Side-chain swaps in a minibinder against a plant MAP kinase kinase

The target is a mitogen-activated protein kinase kinase from Pentapetalae, possibly a single domain of it: MNIQEDIRKQIVQELKINQASQCPHVVICYHSFYHNGAIYLLLEYMDRGSLVDVIRQVKTILEPYLAIVCKQVLQGLVYLHNERHVIHRDIKPSNLLVNQNGEVKITDFGVSAMLASSVGQRDTFVGTYNYMSPERISGSTYDYSSDIWSLGIVVLECAIGRFPYLQSEDQQGWPSFYELLEAIVRCPPPCAPPDQFSPEFCSFISACIQKDPRNRASSFDLLSHPFIKKFEDKDIDLRILLGSLEPPVNSSRY

The starting binder has 66 residues: MTKEEILEKRVKEILEIAEKTAPPGIIFTMISEEGLFLEVKVDKDGKKYFFENVFENGELVRYSLQ

The predicted pose of the binder on its target:
């Protein structure tokens, strides 16, 4: 009996249950299956990469565009939280995909976990903890508000052009792994600098990145936040930002 | 099997399945037990592009295969 094969088949069944999307801001998984020691996914293609690729090219996203990005991600989170009753667990820039049509969509329900399970090396696979909520790092119970913390960190990063726990540009590099975990759990959350950003944006960030998960706004309530509403009826066209980007390609391996 | 032989085997497998099942505007992803992360993008014209994703220094890096 191949226990690894059975685990992979179970993961595919969970993906089929959780990834059938009827929301325009969640990447559609049309089909998933297990075959010959591999998990296969047939996904909607997003041709401008992720928010990682966007920031790499534009450095920061200005508030009018960022409000539209946030609105689309929040629409996806409302679908996941309220209709599907799913916590994403891995909201980060690389899981927020964009296309030339100005669409932003949530993807990658557990791809890192699938990879670790596929090779039987779950304990040796170290993903990023950068966007995990304090309660998740602490091993406490967590709920939908854990995704809201992650969203807040992502959005702040998009605005300031650097990971928010990177203390300064003149620091001798990134904090150690242990220092980062301590900062997330024990230090006050980062905030948007009020001398650089609108009161609405600062308020939005504060509503997301509260240490106590009970003090975070829900995805549904955030759709009505003044930061989102400020730009909702404006003629802000994400295609101007996203359509001009280069498709993400690093190199050929041949 | 060598790493190269495993890669060749898996590239052939994903290509065969993608030819049968991957319509335009789709990305077809395979994550194998050997730890390979392969993708086939099918553009709007039906042209196929192959990629390998590799973890490098904790980041996922995409490489084109041809």
């Amino acid at each position: 009996m191949n226990i690894q094969e059975d685990i992979r088949k179970q993961i595919v069944q969970e993906l089929k249950i959780n990834q059938a999307s009827q929301c325009p801001h969640v990447v559609i998984c049309y089909h998933s299956f297990y075959h010959n020691g591999a998990i296969y996914l047939l996904l909607e293609y997003m041709d401008r990469g992720s928010l990682v690729d966007v920031i790499r090219q534009v450095k920061t996203i200005l508030e009018p565009y960022l409000a539209i990005v946030c609105k689309q991600v929040l629409q996806g989170l409302v679908y996941l939280h309220n209709e599907r009753h799913v916590i994403h667990r891995d909201i980060k820039p690389s899981n927020l995909l964009v296309n030339q049509n100005g669409e932003v969509k949530i993807t990658d329900f557990g791809v890192s976990a699938m990879l670790a399970s596929s090779v039987g090396q779950r304990d040796t696979f170290v993903g990023t903890y950068n966007y995990m909520s304090p309660e998740r790092i602490s091993g406490s119970t967590y709920d939908y508000s854990s995704d809201i913390w992650s969203l807040g960190i992502v959005v702040l990063e998009c605005a300031i052009g650097r990971f928010p726990y990177l203390q300064s540009e003149d620091q001798q590099g990134w904090p150690s792994f242990y220092e980062l975990l301590e900062a997330i759990v024990r230090c006050p959350p980062p905030c948007a600098p009020p001398d650089q950003f609108s009161p609405e944006f600062c308020s939005f960030i504060s509503a997301c990145i509260q240490k106590d998960p009970r003090n975070r706004a829900s995805s549904f309530d955030l759709l009505s936040h003044p930061f989102i509403k400020k730009f909702e009826d404006k003629d802000i066209d994400l295609r101007i930002l996203l359509g001009s980007l280069e498709p993400p390609v690093n190199s050929s391996r041949y | 099997m060598t790493k190269e032989e495993i890669l060749e085997k898996r590239v052939k497998e994903i290509l065969e399945i993608a030819e049968k099942t991957a319509p335009p505007g789709i990305i077809f992803t395979m994550i194998s037990e050997e730890g390979l992360f392969l993708e086939v993008k099918v553009d709007k014209d039906g042209k196929k592009y192959f990629f390998e994703n590799v973890f490098e220094n904790g980041e996922l890096v995409r490489y084109s295969l041809q």

The site centres on a target strand running from Ala38 to Glu44. The binder's first strand pairs with it through backbone hydrogen bonds, its helix lies over target Phe33 and Tyr40, and its other strands reach target Val111, Leu115 and Arg253.

All structures and binding effects here are computed, not measured in a laboratory. Swaps are made in the binder, and each mutant is compared with the baseline, the best design so far.

1. Binder Glu34 and Gly35 both graze target Val119. Do Glu34Arg and Gly35Asn together weaken or strengthen binding? They weaken predicted binding sharply. No reliable pose emerges; the reversed charge or the loss of glycine's flexibility could be responsible.

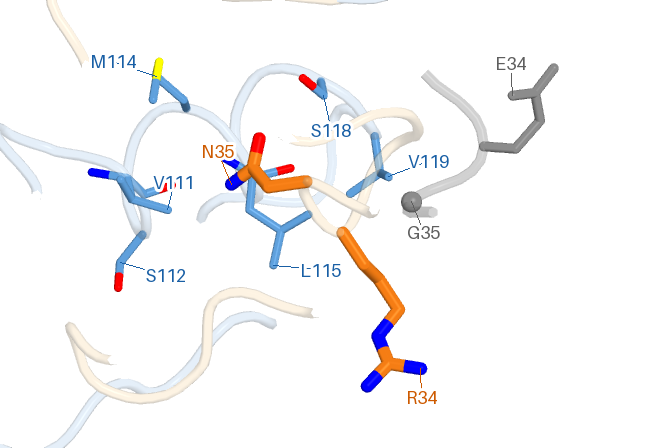
Glu34Arg and Gly35Asn laid onto the baseline pose, with old side chains gray, new ones orange, and target residues, including Leu115 and Val119, blue. These views use one predicted model apiece and draw its polar contacts as dashes; only those that persist from model to model count as bonds in the text.

2. Binder Glu52 forms a salt bridge with target Arg253. Does the Glu52Trp mutant bind more tightly than the baseline? No, it is predicted to bind about as tightly, and the baseline stays. Tryptophan finds no lasting contact, so the bridge seems to contribute little.

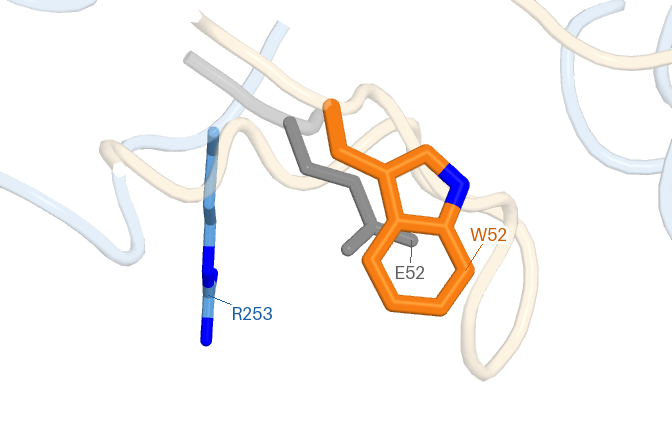
Glu52Trp with target Arg253.

3. Binder Tyr63 rests against target Arg253. Does Tyr63Leu improve binding, or is it a liability? Neither; it is neutral in the prediction and is not kept. Leucine only brushes target Ser251, suggesting that the ring's contact with the arginine is dispensable.

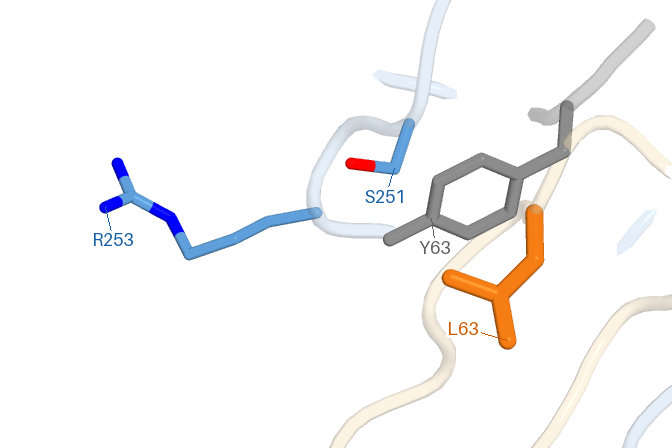
Tyr63Leu with target Ser251 and Arg253.

4. Ile14 in the binder's helix grazes target Tyr40, as binder Glu34 does target Val119. Do Ile14Ala and Glu34Asp weaken or strengthen binding? Neither; predicted binding is steady, and the baseline stands. Alanine still skims the tyrosine, while aspartate has no stable partner. The pose shifts and binder Phe28 loses its packing against target Phe33 and Leu41, apparently at little cost.

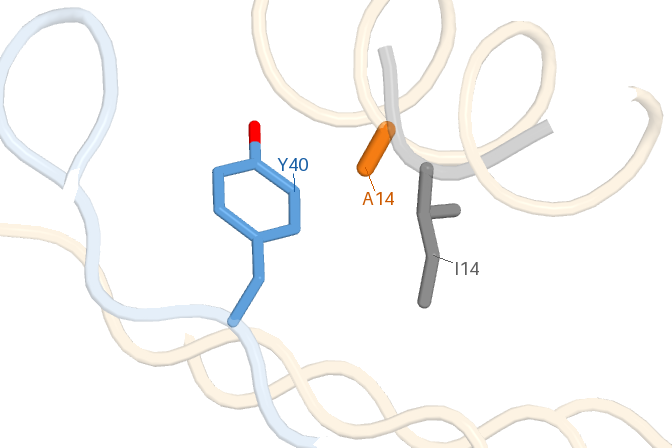
Ile14Ala with target Tyr40.

5. Gln66, at the binder's end, has no lasting target contact. Does the Gln66Glu mutant bind more tightly? No, about as tightly in the model, so it is set aside. Glutamate also finds no partner, and the backbone hydrogen bond from binder Gly25 to target Tyr45 is lost without an evident penalty.

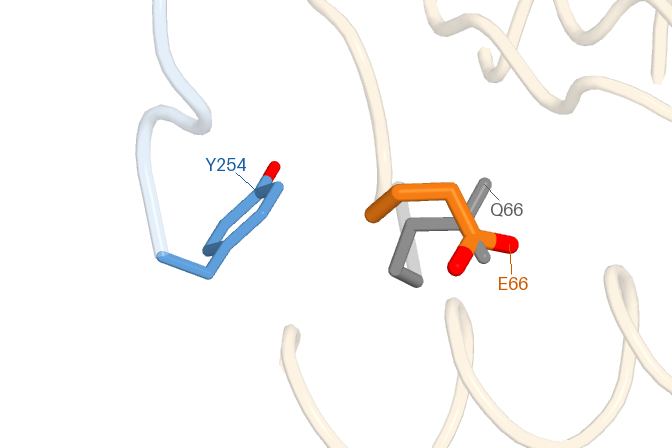
Gln66Glu with target Tyr254.

6. Binder Ser32 lightly touches target Gly37, Ala38 and Ser118, while binder Gln66 is free. Does Ser32Gln with Gln66Ser improve binding, or is it a liability? It is a large predicted liability, leaving no dependable pose. Since position 66 tolerates glutamate, crowding at position 32 is the likelier cause, though neither swap is tested alone.

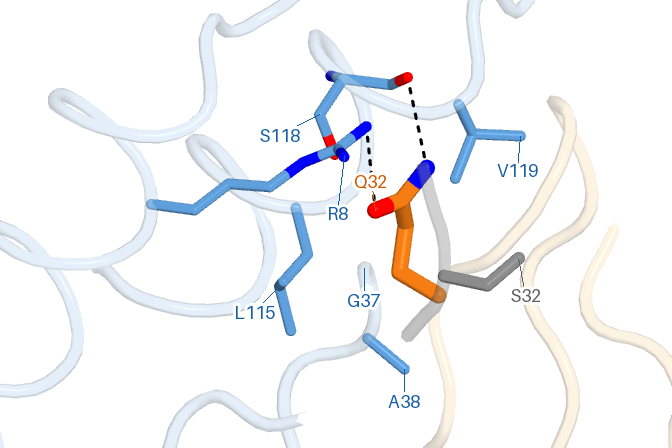
Ser32Gln with target residues including Gly37, Ala38 and Ser118.

7. Binder Phe28 nestles among target Phe33, Tyr40, Leu41 and Leu42; binder Glu33 lies against target Gly37 and bonds to it backbone to backbone. Do Phe28Tyr and Glu33Arg weaken or strengthen binding? They greatly weaken computed binding, and the mutant cannot be placed reliably. A hydroxyl may be costly in this greasy patch, or arginine may disturb the loop.

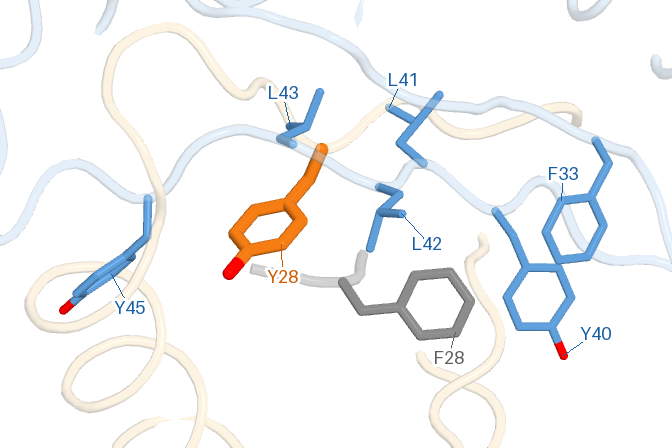
Phe28Tyr laid onto the baseline pose, with target residues including Phe33, Tyr40 and Leu42.

8. Binder Ile14 just reaches target Tyr40. Does the Ile14Met mutant bind more tightly than the baseline? No, predicted affinity is about equal, and isoleucine stays. Methionine holds no target contact. Binder Phe37 and Phe51 gain contacts with target Leu115 and Asn250 respectively, while binder Phe28 loses target Leu41, with no apparent net benefit.

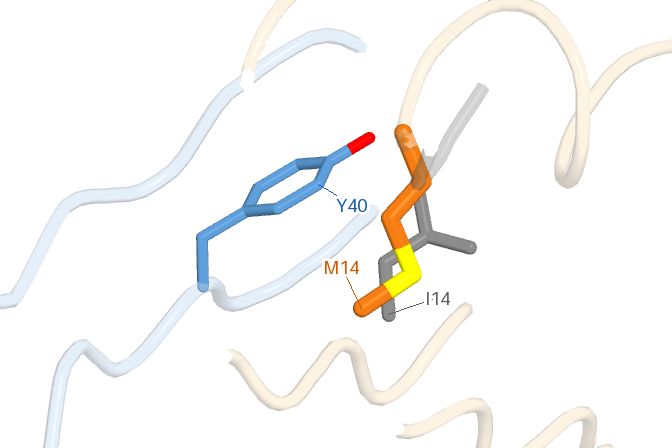
Ile14Met with target Tyr40.

9. Binder Ser32 skims target Gly37, Ala38 and Ser118, and binder Val61 skims target Asn250. Does Ser32Tyr with Val61Gln improve binding, or is it a liability? It is a severe liability in the prediction, with no credible pose. A second bulky replacement for Ser32 again suggests limited room, although Val61Gln may share the blame.

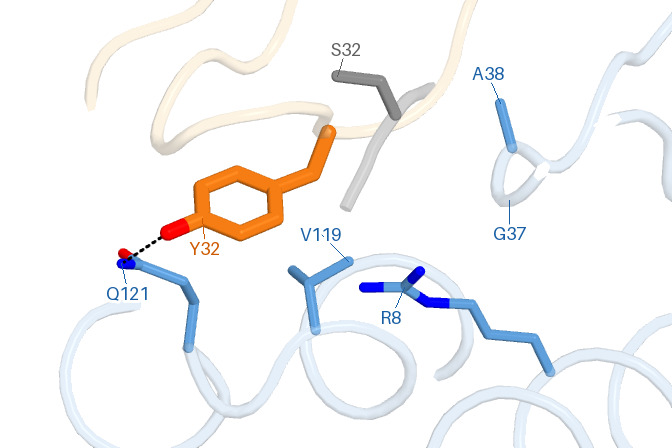
Ser32Tyr with target residues including Gly37, Ala38 and Val119.

10. Binder Glu13 hydrogen-bonds to target Asn36, and binder Glu34 brushes target Val119. Do Glu13Arg and Glu34Arg weaken or strengthen binding? They weaken modelled binding greatly, and the pose is uncertain. Both mutants carrying Glu34Arg fare badly whereas aspartate is tolerated, hinting that arginine is unwelcome there. Losing Glu13's hydrogen bond could also matter.

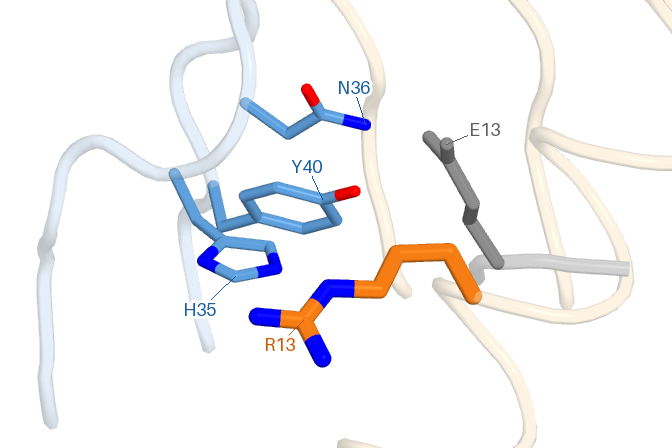
Glu13Arg laid onto the baseline pose, with target His35, Asn36 and Tyr40.

11. Binder Met30 presses against target Ala38 and Tyr40; binder Gln66 has no steady partner. Does the mutant with Met30Leu and Gln66Phe bind more tightly? No, it is predicted to bind far less tightly, with no trustworthy pose. Branched leucine may fit poorly where flexible methionine lies, but the new phenylalanine cannot be excluded as the cause.

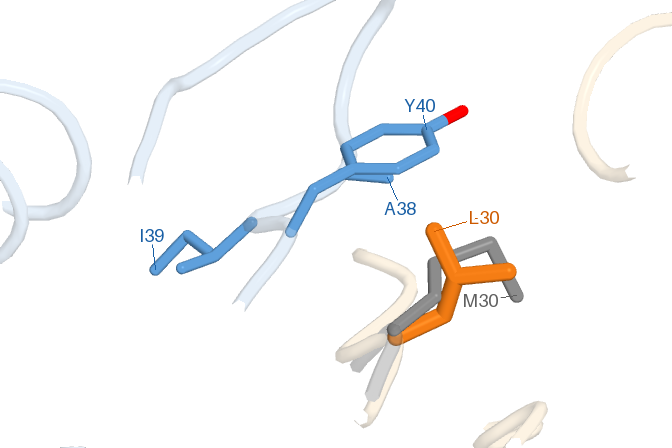
Met30Leu with target Ala38, Ile39 and Tyr40.

12. Binder Ile31 pairs with the backbone of target Ile39 and contacts target Met114 and Leu115; binder Glu33 pairs with target Gly37. Does Ile31Val with Glu33His improve binding, or is it a liability? It is a major predicted liability, and no convincing complex forms. Shorter valine may underfill the hydrophobic contact, or histidine may suit the loop poorly.

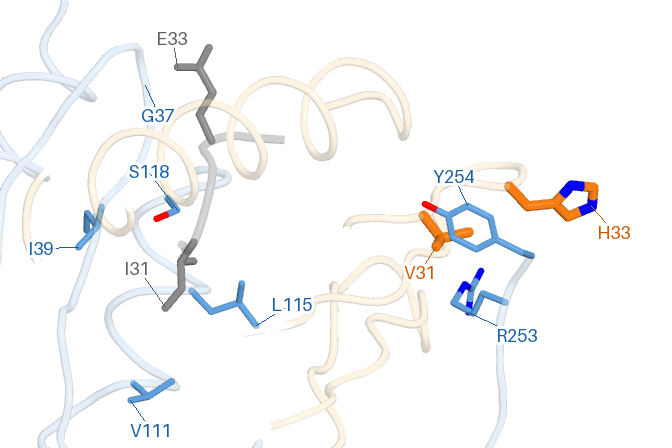
Ile31Val and Glu33His laid onto the baseline pose, with target residues including Gly37, Ile39 and Leu115.

13. Thr21 in the binder's helix grazes target Leu42, and binder Phe28 meets target Phe33, Tyr40, Leu41 and Leu42. Do Thr21Ile and Phe28Leu weaken or strengthen binding? They strengthen predicted binding, and this mutant becomes the baseline. Ile21 now covers target Phe33, Leu28 retains target Tyr40 and Leu42, and binder Phe37 gains target Leu115. Two aliphatic side chains may fill this patch better than a polar threonine and a rigid ring, though neither swap can be credited alone.

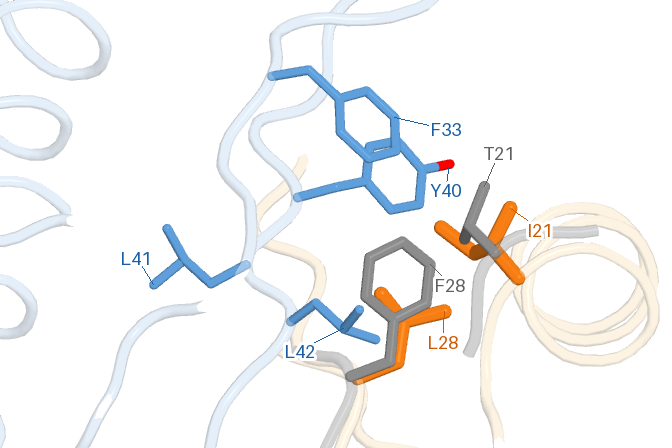
Thr21Ile and Phe28Leu with target Phe33, Tyr40, Leu41 and Leu42.

14. Lys41, on the binder's second strand, lies against target Tyr45 and hydrogen-bonds to it. Does the Lys41Val mutant bind more tightly than the baseline? Yes, more tightly in the prediction, and the swap is carried forward. Valine contacts target Tyr45 and Val249. Binder Tyr49 also reaches target Val249 and binder Ile21 gains target Leu42, while binder Glu52 loses its salt bridge. A compact hydrophobic cluster, built on a residue that favors strands, probably outweighs the lost polar contacts.

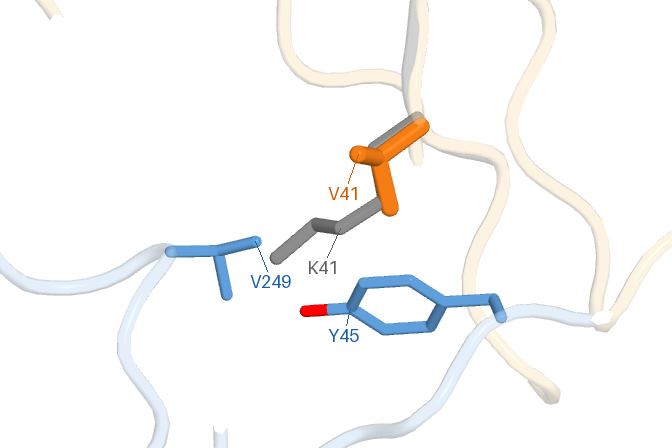
Lys41Val with target Tyr45 and Val249.

15. In this baseline, binder Ile14 sits against target Tyr40. Does Ile14Val improve binding, or is it a liability? Neither; its computed effect is neutral, and it is not adopted. Valine only grazes the ring. Together with alanine and methionine, it suggests that this contact matters little.

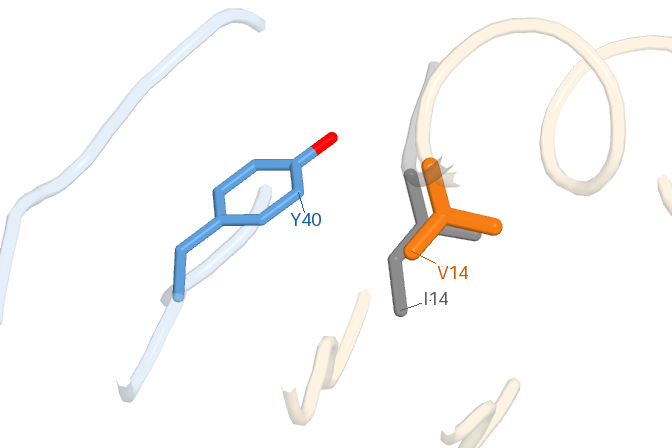
Ile14Val with target Tyr40.

16. Binder Glu33 touches and pairs with target Gly37, and binder Phe55 leans on target Leu115. Do Glu33Gln and Phe55Val weaken or strengthen binding? Neither; predicted binding holds steady, and the baseline remains. Gln33 keeps both contacts and adds a backbone bond to target Val119. Val55 meets target Phe125, while binder Leu60 reaches target Leu115 and Phe125, perhaps compensating for the missing ring.

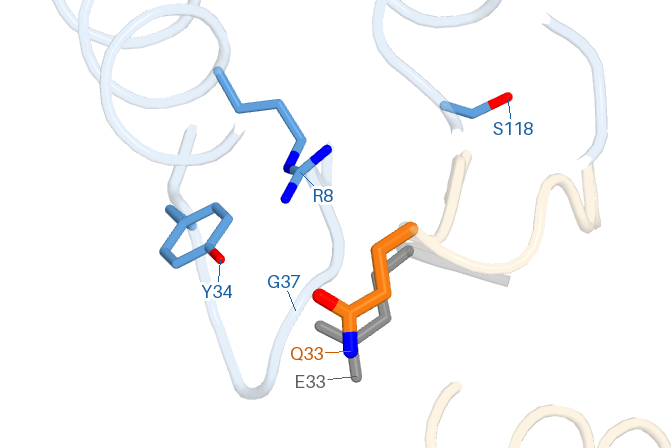
Glu33Gln with target Arg8, Tyr34, Gly37 and Ser118.

17. Phe55Pro replaces the same binder ring beside target Leu115. Does this mutant bind more tightly than the baseline? No, it is expected to bind about as tightly and is not kept. Proline contacts target Phe125 instead. Since proline often disrupts strands, this position seems unusually forgiving.

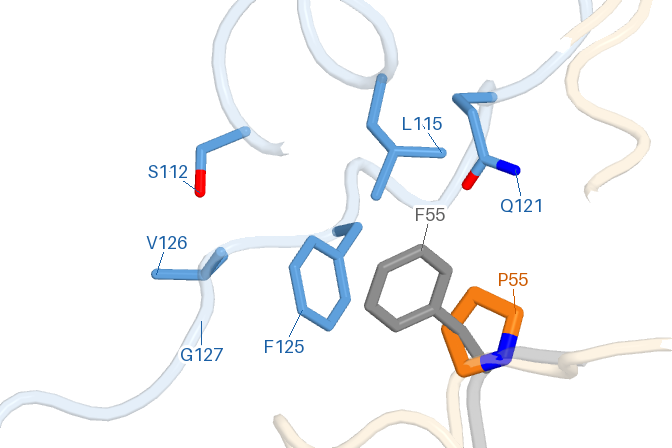
Phe55Pro with target residues including Leu115 and Phe125.

The best design carries Thr21Ile, Phe28Leu and Lys41Val, and is predicted to bind far better than the start: MTKEEILEKRVKEILEIAEKIAPPGIILTMISEEGLFLEVVVDKDGKKYFFENVFENGELVRYSLQ

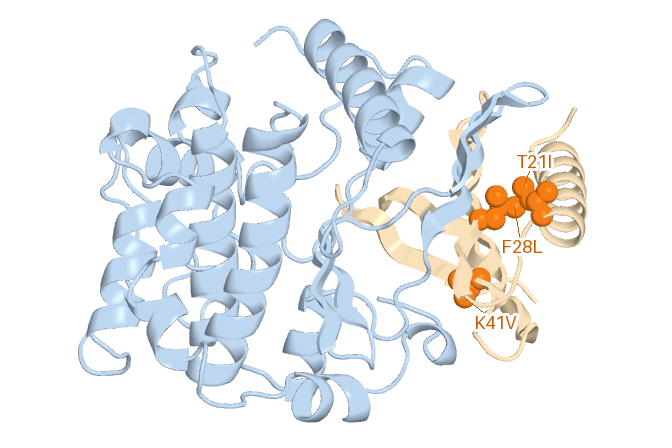
The whole final complex, with the target pale blue, the binder pale orange, and side chains that differ from the start as orange spheres.

The predictions favor a binder strand whose backbone pairs with the target at binder positions 25, 27, 29, 31 and 33, flanked by well-fitted hydrophobic side chains. Binder Ile17, Ile21 and Leu28 cover target Phe33, Tyr40 and Leu42, and binder Val41 joins Tyr49 and Phe51 around target Val249. Binder Met30, Ile31 and a small residue at 32 appear worth keeping, though that evidence comes from paired swaps.

With the same caution, the predictions argue against tyrosine at binder position 28, asparagine at 35, arginine at 13, 33 or 34, and histidine at 33. Binder positions 14, 52, 55 and 63 accept the replacements tried, and the salt bridge to target Arg253 appears expendable.